Interviewer: The target is a bacterial GyrI-like small molecule binding domain-containing protein: MANNIYGVINKTIPQLRCAKARDIGSRYHNQAIIYLLEKWLPNSGEKLGDFPPIFHYVNVGTSVKPEQMITDVYLPLLDH

The starting binder is a nanobody: EVQLVESGGGLVQAGGSLRLSCVASGITLGGNVMAWYRQPPGNERDWVATIIGTYIGYADSVKGRFTVSRDNAKNTLYLQMNSLEPEDTATYYCWDESRGIWGQGTLVTVSS

Computed backbone of the complex, before any changes:
Amino acid sequence: MANNIYGVINKTIPQLRCAKARDIGSRYHNQAIIYLLEKWLPNSGEKLGDFPPIFHYVNVGTSVKPEQMITDVYLPLLDH
Amino acid sequence: EVQLVESGGGLVQAGGSLRLSCVASGITLGGNVMAWYRQPPGNERDWVATIIGTYIGYADSVKGRFTVSRDNAKNTLYLQMNSLEPEDTATYYCWDESRGIWGQGTLVTVSS
């Protein structure tokens, strides 16, 4: 049996209500999350929840050009 | 090579303050999604704060006591910790979200 060299643990992630946006382009420029924070959130009537923004890197690998990178960003919101 | 190096940890009495630094090398910090996390002894790593451009979000447990700032000229991210409590005792880590890089951590011990 392989040793636990990566420190694998069981962890429960809470159920989160989020604003979601898809960023197409280099993940080093973060355009979608900035849009959510600067444009969407102030006009939404929402407030941020007690959880960090979540980044889902949909396509990865050395063959993915920066302009083809897809990152789904989730901005956790405060429950009512 | 991209590296994040935290410093400024130490022993402090409850009610005291510390300022942590995270110096980046091999990258320019501007525009990055950066975060502070902490790992209490014997526990998992917990989120403290995230900075995205000019926006800063804090965990409820530290709001009003901790402040994140960034000095782009020094390529440094800061965590100002005030009104420290024993439960703030942890190793504090800097995180670069876009590159998936952790610093090596700096230990903060808050004594009662």

Where do they meet?

Designer: The target offers helical Ile33, Ile34, Leu37 and Glu38, strand residues Phe55 and Tyr57, and loops including Lys11, Arg27, Tyr28, Asn30, Leu48 and Asp50 through Pro53. The nanobody, numbered sequentially, uses its CDR loops and some framework. All structures and binding outcomes here are computed, not measured. Each mutant is built on and compared with the reference, the best design so far.

Interviewer: Take V33Q with E97V. In CDR1, Val33 rests against target Asn30 and Phe55; in CDR3, Glu97 touches that phenylalanine and hydrogen-bonds to target Tyr57. Your verdict?

Designer: Unfavourable; predicted binding drops sharply, and no reliable pose emerges. Glutamine makes a nonpolar contact polar, while valine cannot form side-chain hydrogen bonds. Either could be responsible.

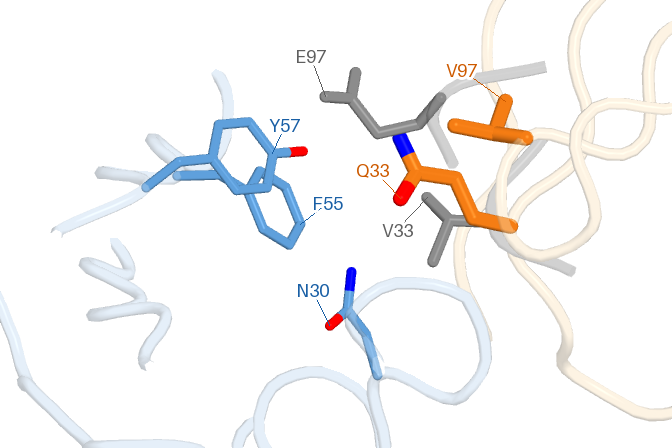
V33Q and E97V beside target Asn30, Phe55 and Tyr57, with old side chains gray, new ones orange and target residues blue. These views use one predicted model apiece and draw its polar contacts as dashes; the text follows the consensus of the predictions, so the two can differ.

Interviewer: Characterise Y55P with S98M. The binder's Tyr55, in CDR2, lies against target Leu37 and Leu48; Ser98 hydrogen-bonds to target Arg27 and touches Tyr28.

Designer: Greatly impaired binding is predicted, with the placement uncertain. Proline removes a broad ring and constrains the backbone, and methionine lacks serine's hydroxyl, so both are suspects.

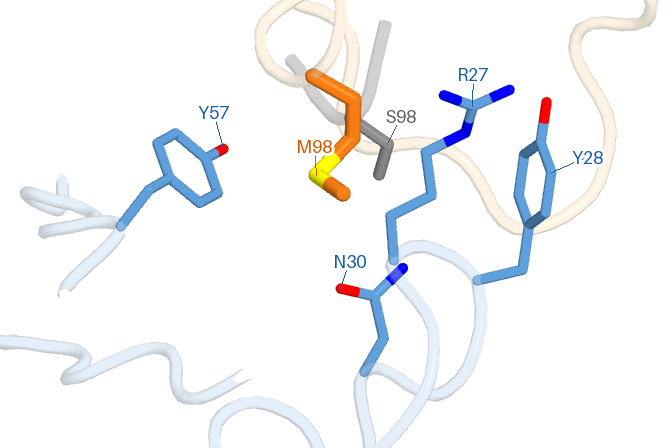
S98M with target Arg27, Tyr28, Asn30 and Tyr57.

Interviewer: Now N32H with V33F. Asn32 only grazes target Asn30, and Val33 meets Asn30 and Phe55 there. Claim: mutant and reference bind about equally. True or false?

Designer: False; the mutant is predicted to bind worse. Phe33 adds target Ile33, but His32 finds no lasting partner, and hydrogen bonds from binder Gly31 and Ser98 disappear. The extra bulk may displace neighbouring loops.

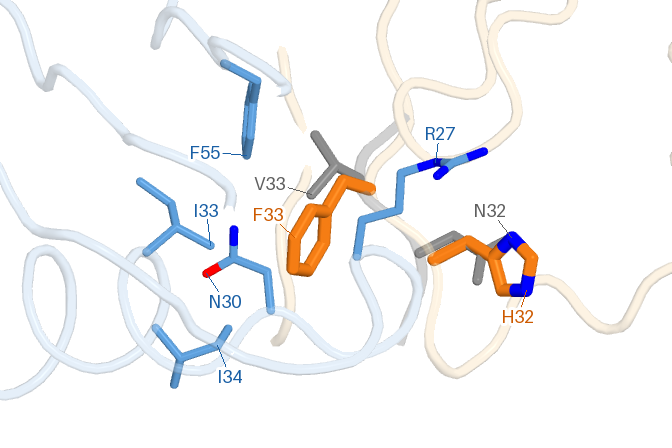
V33F and N32H near target Asn30, Ile33 and Phe55.

Interviewer: In CDR2, Ile52 sits against target Ile33 and Leu37, while Ala59 brushes target Asp50. Does I52V with A59K hold the target more firmly?

Designer: No, less firmly in the model. Lys59 forms a salt bridge with Asp50, but the shorter Val52 loses Leu37. An exposed charge pair may not repay lost hydrophobic packing.

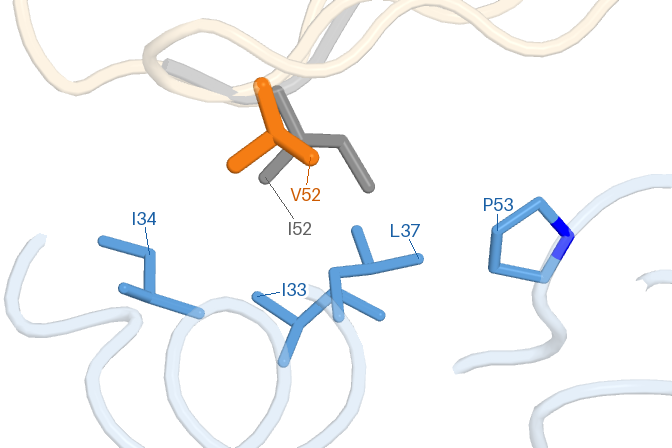
I52V with target Ile33, Ile34, Leu37 and Pro53.

Interviewer: Any penalty from T50V with Y58F? The binder's Thr50 contacts target Pro53, and its Tyr58 skims target Asp50.

Designer: Yes, a large predicted penalty. Val50 hardly reaches Pro53, and Phe58 stays marginal. Each edit removes a hydroxyl, but these small contact changes don't explain so big a drop.

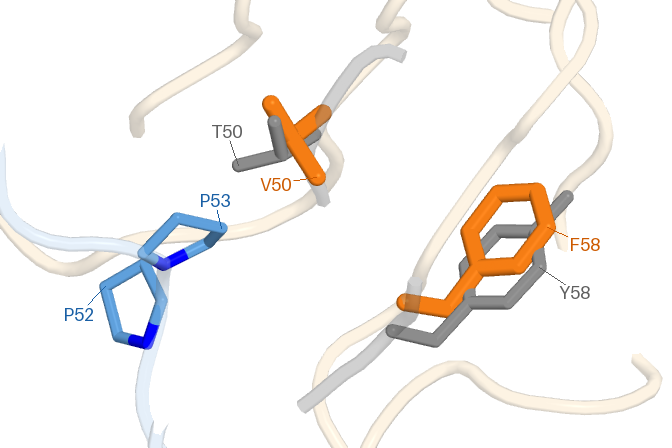
T50V and Y58F with target Pro52 and Pro53.

Interviewer: Is Y58K with R99M neutral? Tyr58 has that faint contact with target Asp50, and Arg99 in CDR3 leans on target Tyr28.

Designer: No, it's predicted to be very detrimental. Lys58 remains peripheral and Met99 still meets Tyr28, but binder Ser98 loses its bond to the Arg27 backbone. Arginine's flat, charged tip may suit the ring better, though the edit at 58 could matter too.

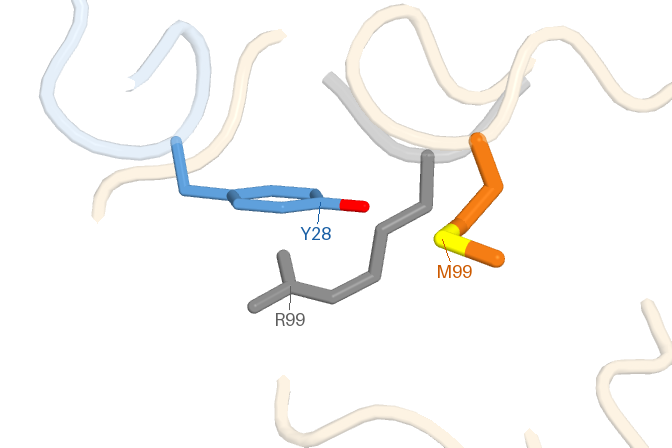
R99M beside target Tyr28.

Interviewer: What's your verdict on I56L with S98N? Ile56, in CDR2, has no persistent target contact; Ser98 bonds to target Arg27 and touches Tyr28.

Designer: Favourable; predicted binding goes up, and this becomes the reference. Asn98 keeps serine's contacts and adds a hydrogen bond to target Asn30, while Leu56 stays off the interface. Framework Arg45 and Asp46 engage target Lys11, although Val33 leaves Asn30 and Thr50 leaves Pro53. The amide's longer reach plausibly helps, but the edits aren't separated.

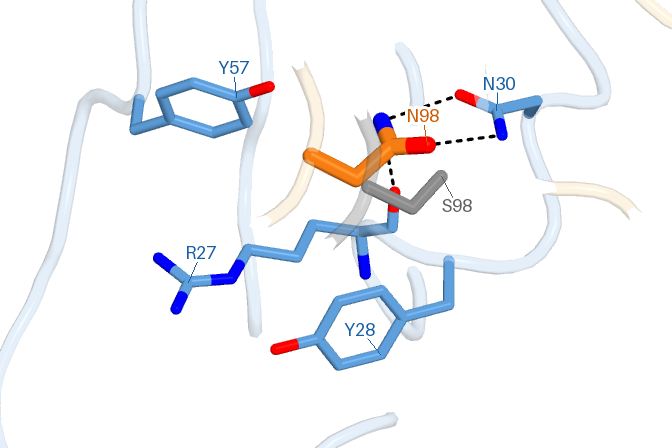
S98N among target Arg27, Tyr28, Asn30 and Tyr57.

Interviewer: Characterise V33E with Y55T. Binder Val33 now rests on target Phe55, and binder Tyr55 covers target Leu37 and Leu48.

Designer: Severely impaired binding is expected, without a dependable pose. A charge facing an aromatic ring and a short polar group facing leucines both look poorly matched.

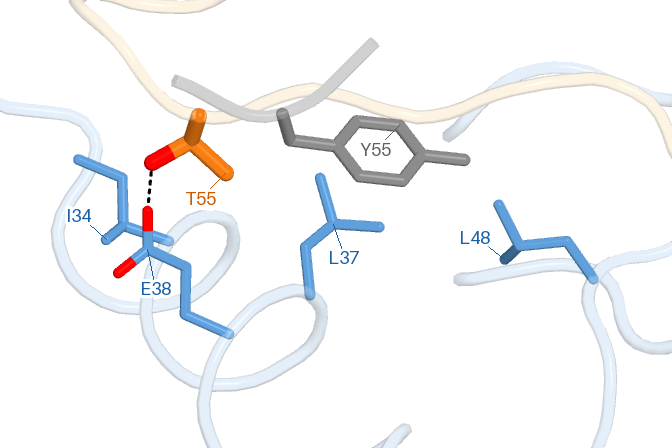
Y55T with target Ile34, Leu37, Glu38 and Leu48.

Interviewer: Consider T54R with G100Q. Thr54 in CDR2 grazes target Glu38, and Gly100 in CDR3 has no regular partner. True or false: this binds about like the reference?

Designer: True, about equally by prediction, so the reference stays. Arg54 forms a salt bridge with Glu38, and Gln100 lies against target Tyr57. Perhaps those gains only offset the cost of immobilising long side chains.

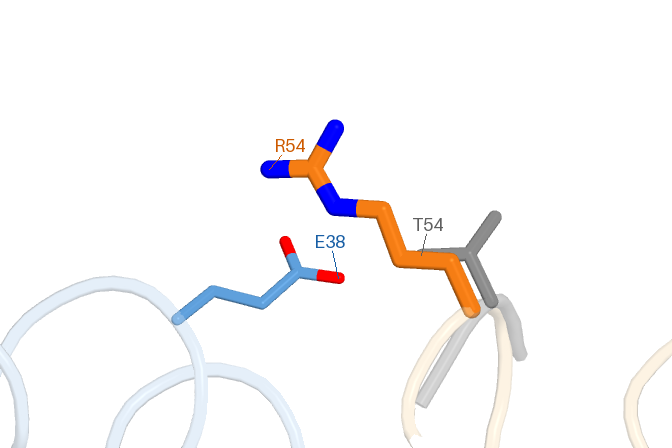
T54R beside target Glu38.

Interviewer: I'm curious whether I52L with Y55F binds more firmly. Ile52 touches target Ile33 and Leu37; Tyr55 touches target Leu37 and Leu48.

Designer: No, far less firmly in the model. Both replacements keep the same partners, so the contacts offer no explanation. Leucine's different branching or the missing hydroxyl might alter the fit.

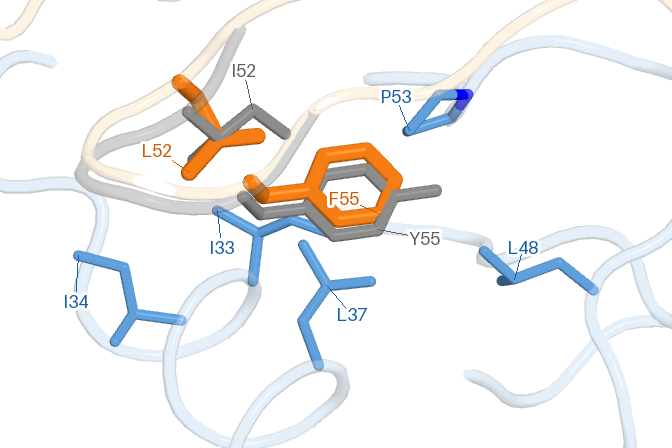
I52L and Y55F with target Ile33, Leu37 and Leu48.

Interviewer: Any penalty from Y55M with A59N? Tyr55 spans those target leucines, and Ala59 just reaches target Asp50.

Designer: Yes, a heavy predicted one, and the binder has no clear placement. Methionine is hydrophobic but may be a poor substitute for a rigid ring; Asn59 could also contribute.

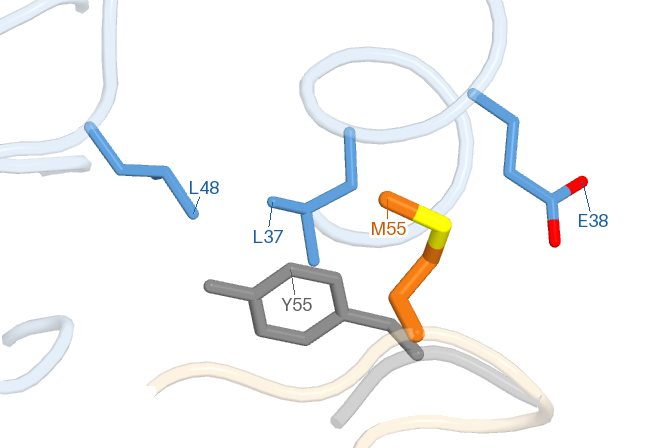
Y55M near target Leu37, Glu38 and Leu48.

Interviewer: Is V33I with Y55V neutral? Val33 contacts the target's Phe55, and Tyr55 the target's leucine pair.

Designer: No, it's strongly detrimental in the prediction. Binder Ile33 reaches target Asn30 and Thr50 regains Pro53, but Val55 loses Leu48. Backbone hydrogen bonds from binder Asp60 and Glu97 also go. Valine may be too small to seat CDR2 as a ring does.

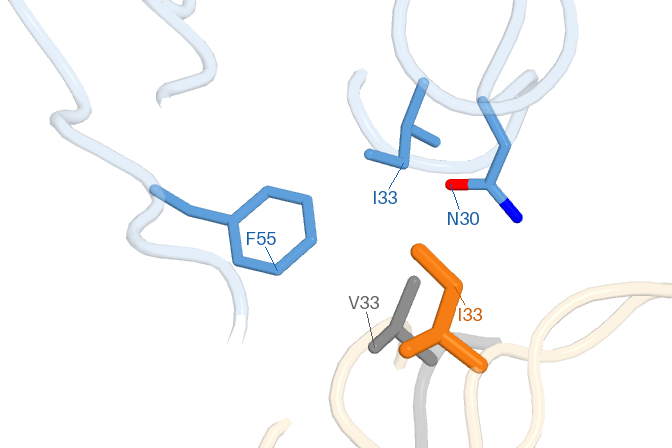
V33I with target Asn30, Ile33 and Phe55.

Interviewer: Your verdict on N32H with E97G? Asn32 skims target Tyr28 and Asn30; Glu97 touches target Phe55 and bonds to Tyr57.

Designer: Unfavourable; computed binding falls steeply, with no trustworthy pose. Glycine removes the side chain and loosens the backbone, which could unsettle CDR3, though histidine's share is unknown.

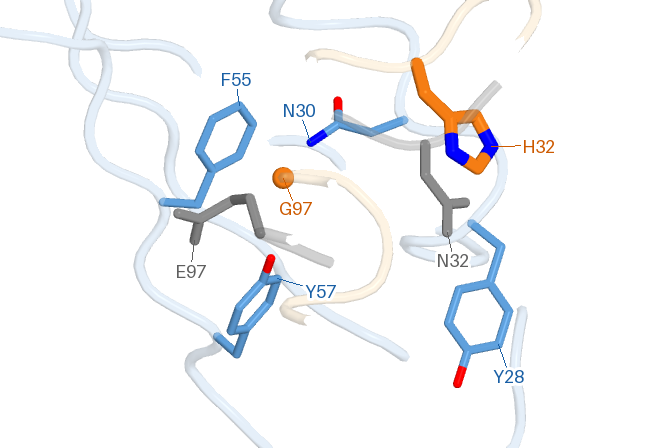
E97G and N32H with target Tyr28, Asn30, Phe55 and Tyr57.

Interviewer: Characterise N32H with Y55F. Asn32 lightly touches target Tyr28 and Asn30, and Tyr55 sits on target Leu37 and Leu48.

Designer: Improved predicted binding, making this the reference. His32 packs against Tyr28, and binder Phe55 keeps both leucines. Ring-to-ring contact may help, and the hydroxyl seems dispensable. Both edits appeared in losing mutants, which casts suspicion on their earlier partners, including I52L.

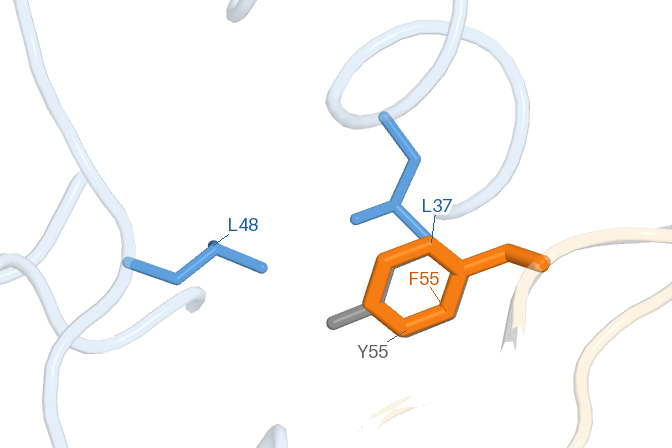
Y55F against target Leu37 and Leu48.

Interviewer: Now N98Y with R99S. Asn98 bonds to target Arg27 and Asn30, and both old residues touch target Tyr28. Equal binding to the reference, true or false?

Designer: False; the prediction is much worse. Tyr98 packs on Arg27 and Tyr28 but loses asparagine's side-chain hydrogen bonds, and Ser99 disengages. Binder Glu97 loses its backbone bond to target Tyr57. Packing gained here and at Ile52 apparently can't replace that network.

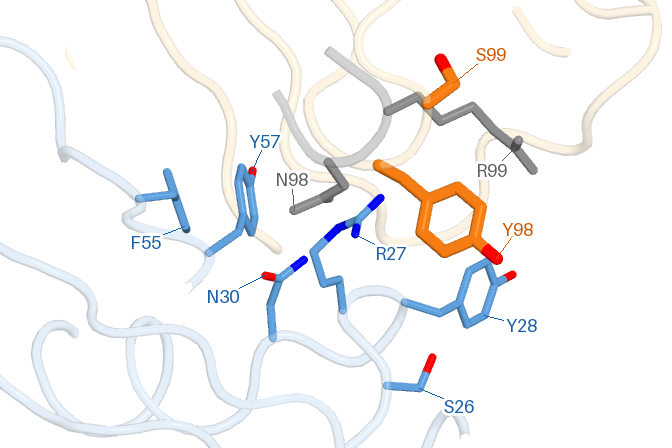
N98Y and R99S near target Arg27, Tyr28 and Asn30.

Interviewer: Does I52V with T54R tighten the hold? Ile52 meets target Ile33 and Leu37, and Thr54 is just within reach of target Glu38.

Designer: No, the modelled hold is weaker. Arg54 pairs with Glu38 again, while Val52 trades Leu37 for Ile34. Both mutants with Val52 lose Leu37 and fare worse, suggesting that isoleucine's reach matters.

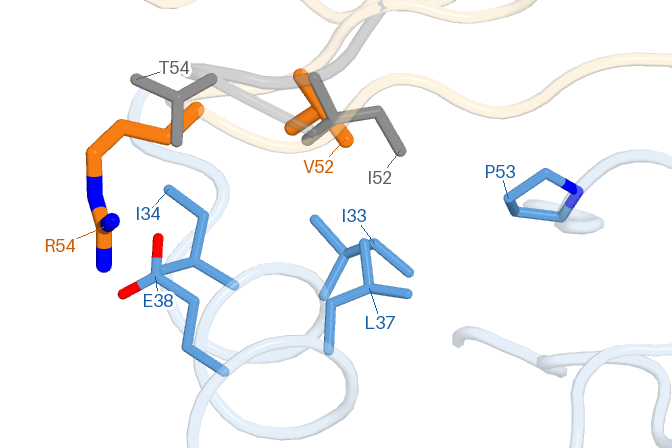
I52V and T54R with target Ile33, Ile34, Leu37 and Glu38.

Interviewer: Any penalty from F55L with R99S? Binder Phe55 covers target Leu37 and Leu48, and Arg99 lies along target Tyr28.

Designer: Yes, a large one is predicted, and the pose is unresolved. Both edits shrink side chains, probably weakening support in CDR2 and CDR3 at once.

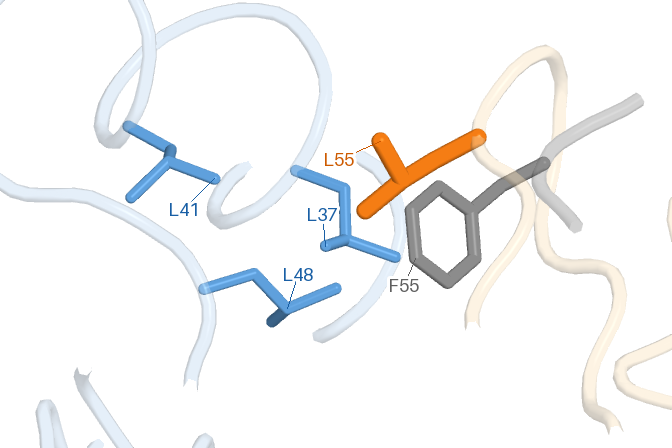
F55L with target Leu37, Leu41 and Leu48.

Interviewer: Is T50W with N98E neutral? Thr50 now grazes target Pro52; Asn98 bonds to target Arg27 and Asn30 and touches Tyr28.

Designer: No, it's computed to be highly detrimental. Trp50 reaches target Leu48, Pro52 and Pro53, but Glu98 loses the side-chain hydrogen bonds. Despite new framework contacts, binder Gly31, His32 and Phe55 all lose interactions. Glutamate cannot donate a hydrogen bond to a backbone carbonyl, and tryptophan may shift the binder.

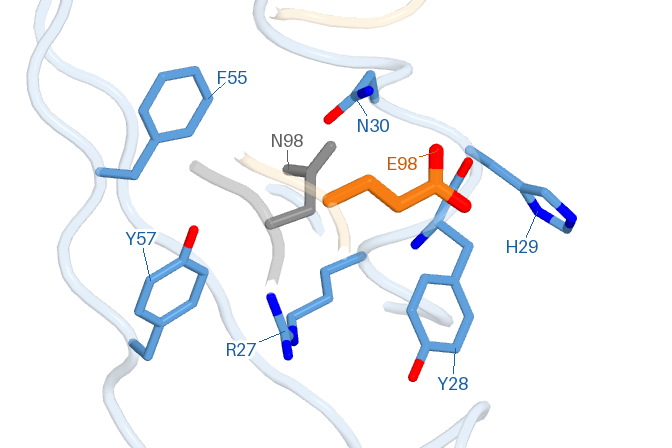
N98E near target Arg27, Tyr28 and Asn30.

Interviewer: What verdict would you give G57L with G100Q? Neither glycine, in CDR2 or CDR3, stays in touch with the target.

Designer: Favourable; predicted binding rises, and this becomes the reference. Binder Leu57 nestles against target Leu37, Leu48 and Pro53, while binder Phe55 exchanges Leu48 for Glu38. Gln100 meets target Tyr57. Filling the hydrophobic patch is a plausible cause, since G100Q brought no gain alongside T54R, but neither edit appears alone.

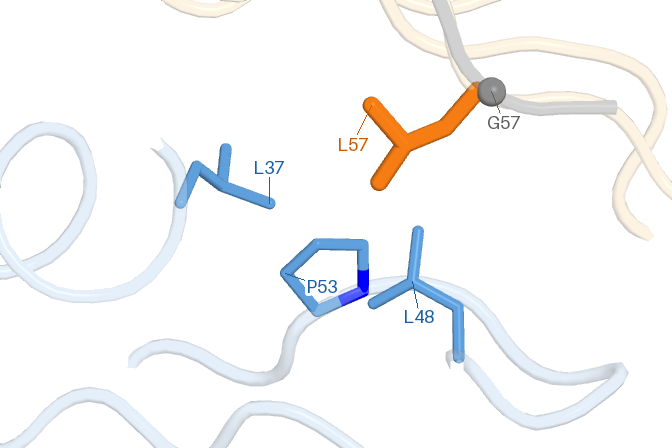
G57L against target Leu37, Leu48 and Pro53.

Interviewer: Which design is best overall?

Designer: That one, carrying N32H, Y55F, I56L, G57L, S98N and G100Q. Its modelled interface is confident, and it is predicted to bind far better than the start: EVQLVESGGGLVQAGGSLRLSCVASGITLGGHVMAWYRQPPGNERDWVATIIGTFLLYADSVKGRFTVSRDNAKNTLYLQMNSLEPEDTATYYCWDENRQIWGQGTLVTVSS

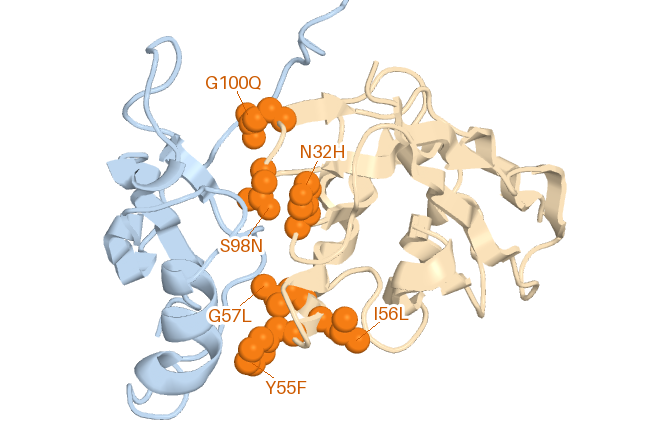
The final complex, target pale blue and binder pale orange, with side chains that differ from the start as orange spheres.

Interviewer: So what does this target want from a binder?

Designer: The predictions favour hydrophobic cover for target Ile33, Leu37, Leu48 and Pro53, supplied by isoleucine at binder position 52, an aromatic ring at 55 and leucine at 57. Target Phe55 suits the binder's compact Val33, with Glu97 alongside bonding to target Tyr57.

At target Arg27, Tyr28 and Asn30, they favour a small hydrogen-bond donor at binder 98, particularly asparagine, with His32 and Arg99 against the tyrosine. The framework retains Trp47 on target Phe51 and Pro52, Asp60 at target Asp50, and Glu44 and Arg45 at target Lys11.

Because the edits come in pairs, individual preferences remain inferences. Still, the predictions discourage replacing binder Val33, Thr50, Ile52, Glu97 or Arg99, losing the ring at 55, or putting bulk or negative charge at 98. Mutants that add salt bridges to target Glu38 or Asp50 show no predicted gain, so preserving close packing and hydrogen bonds comes first.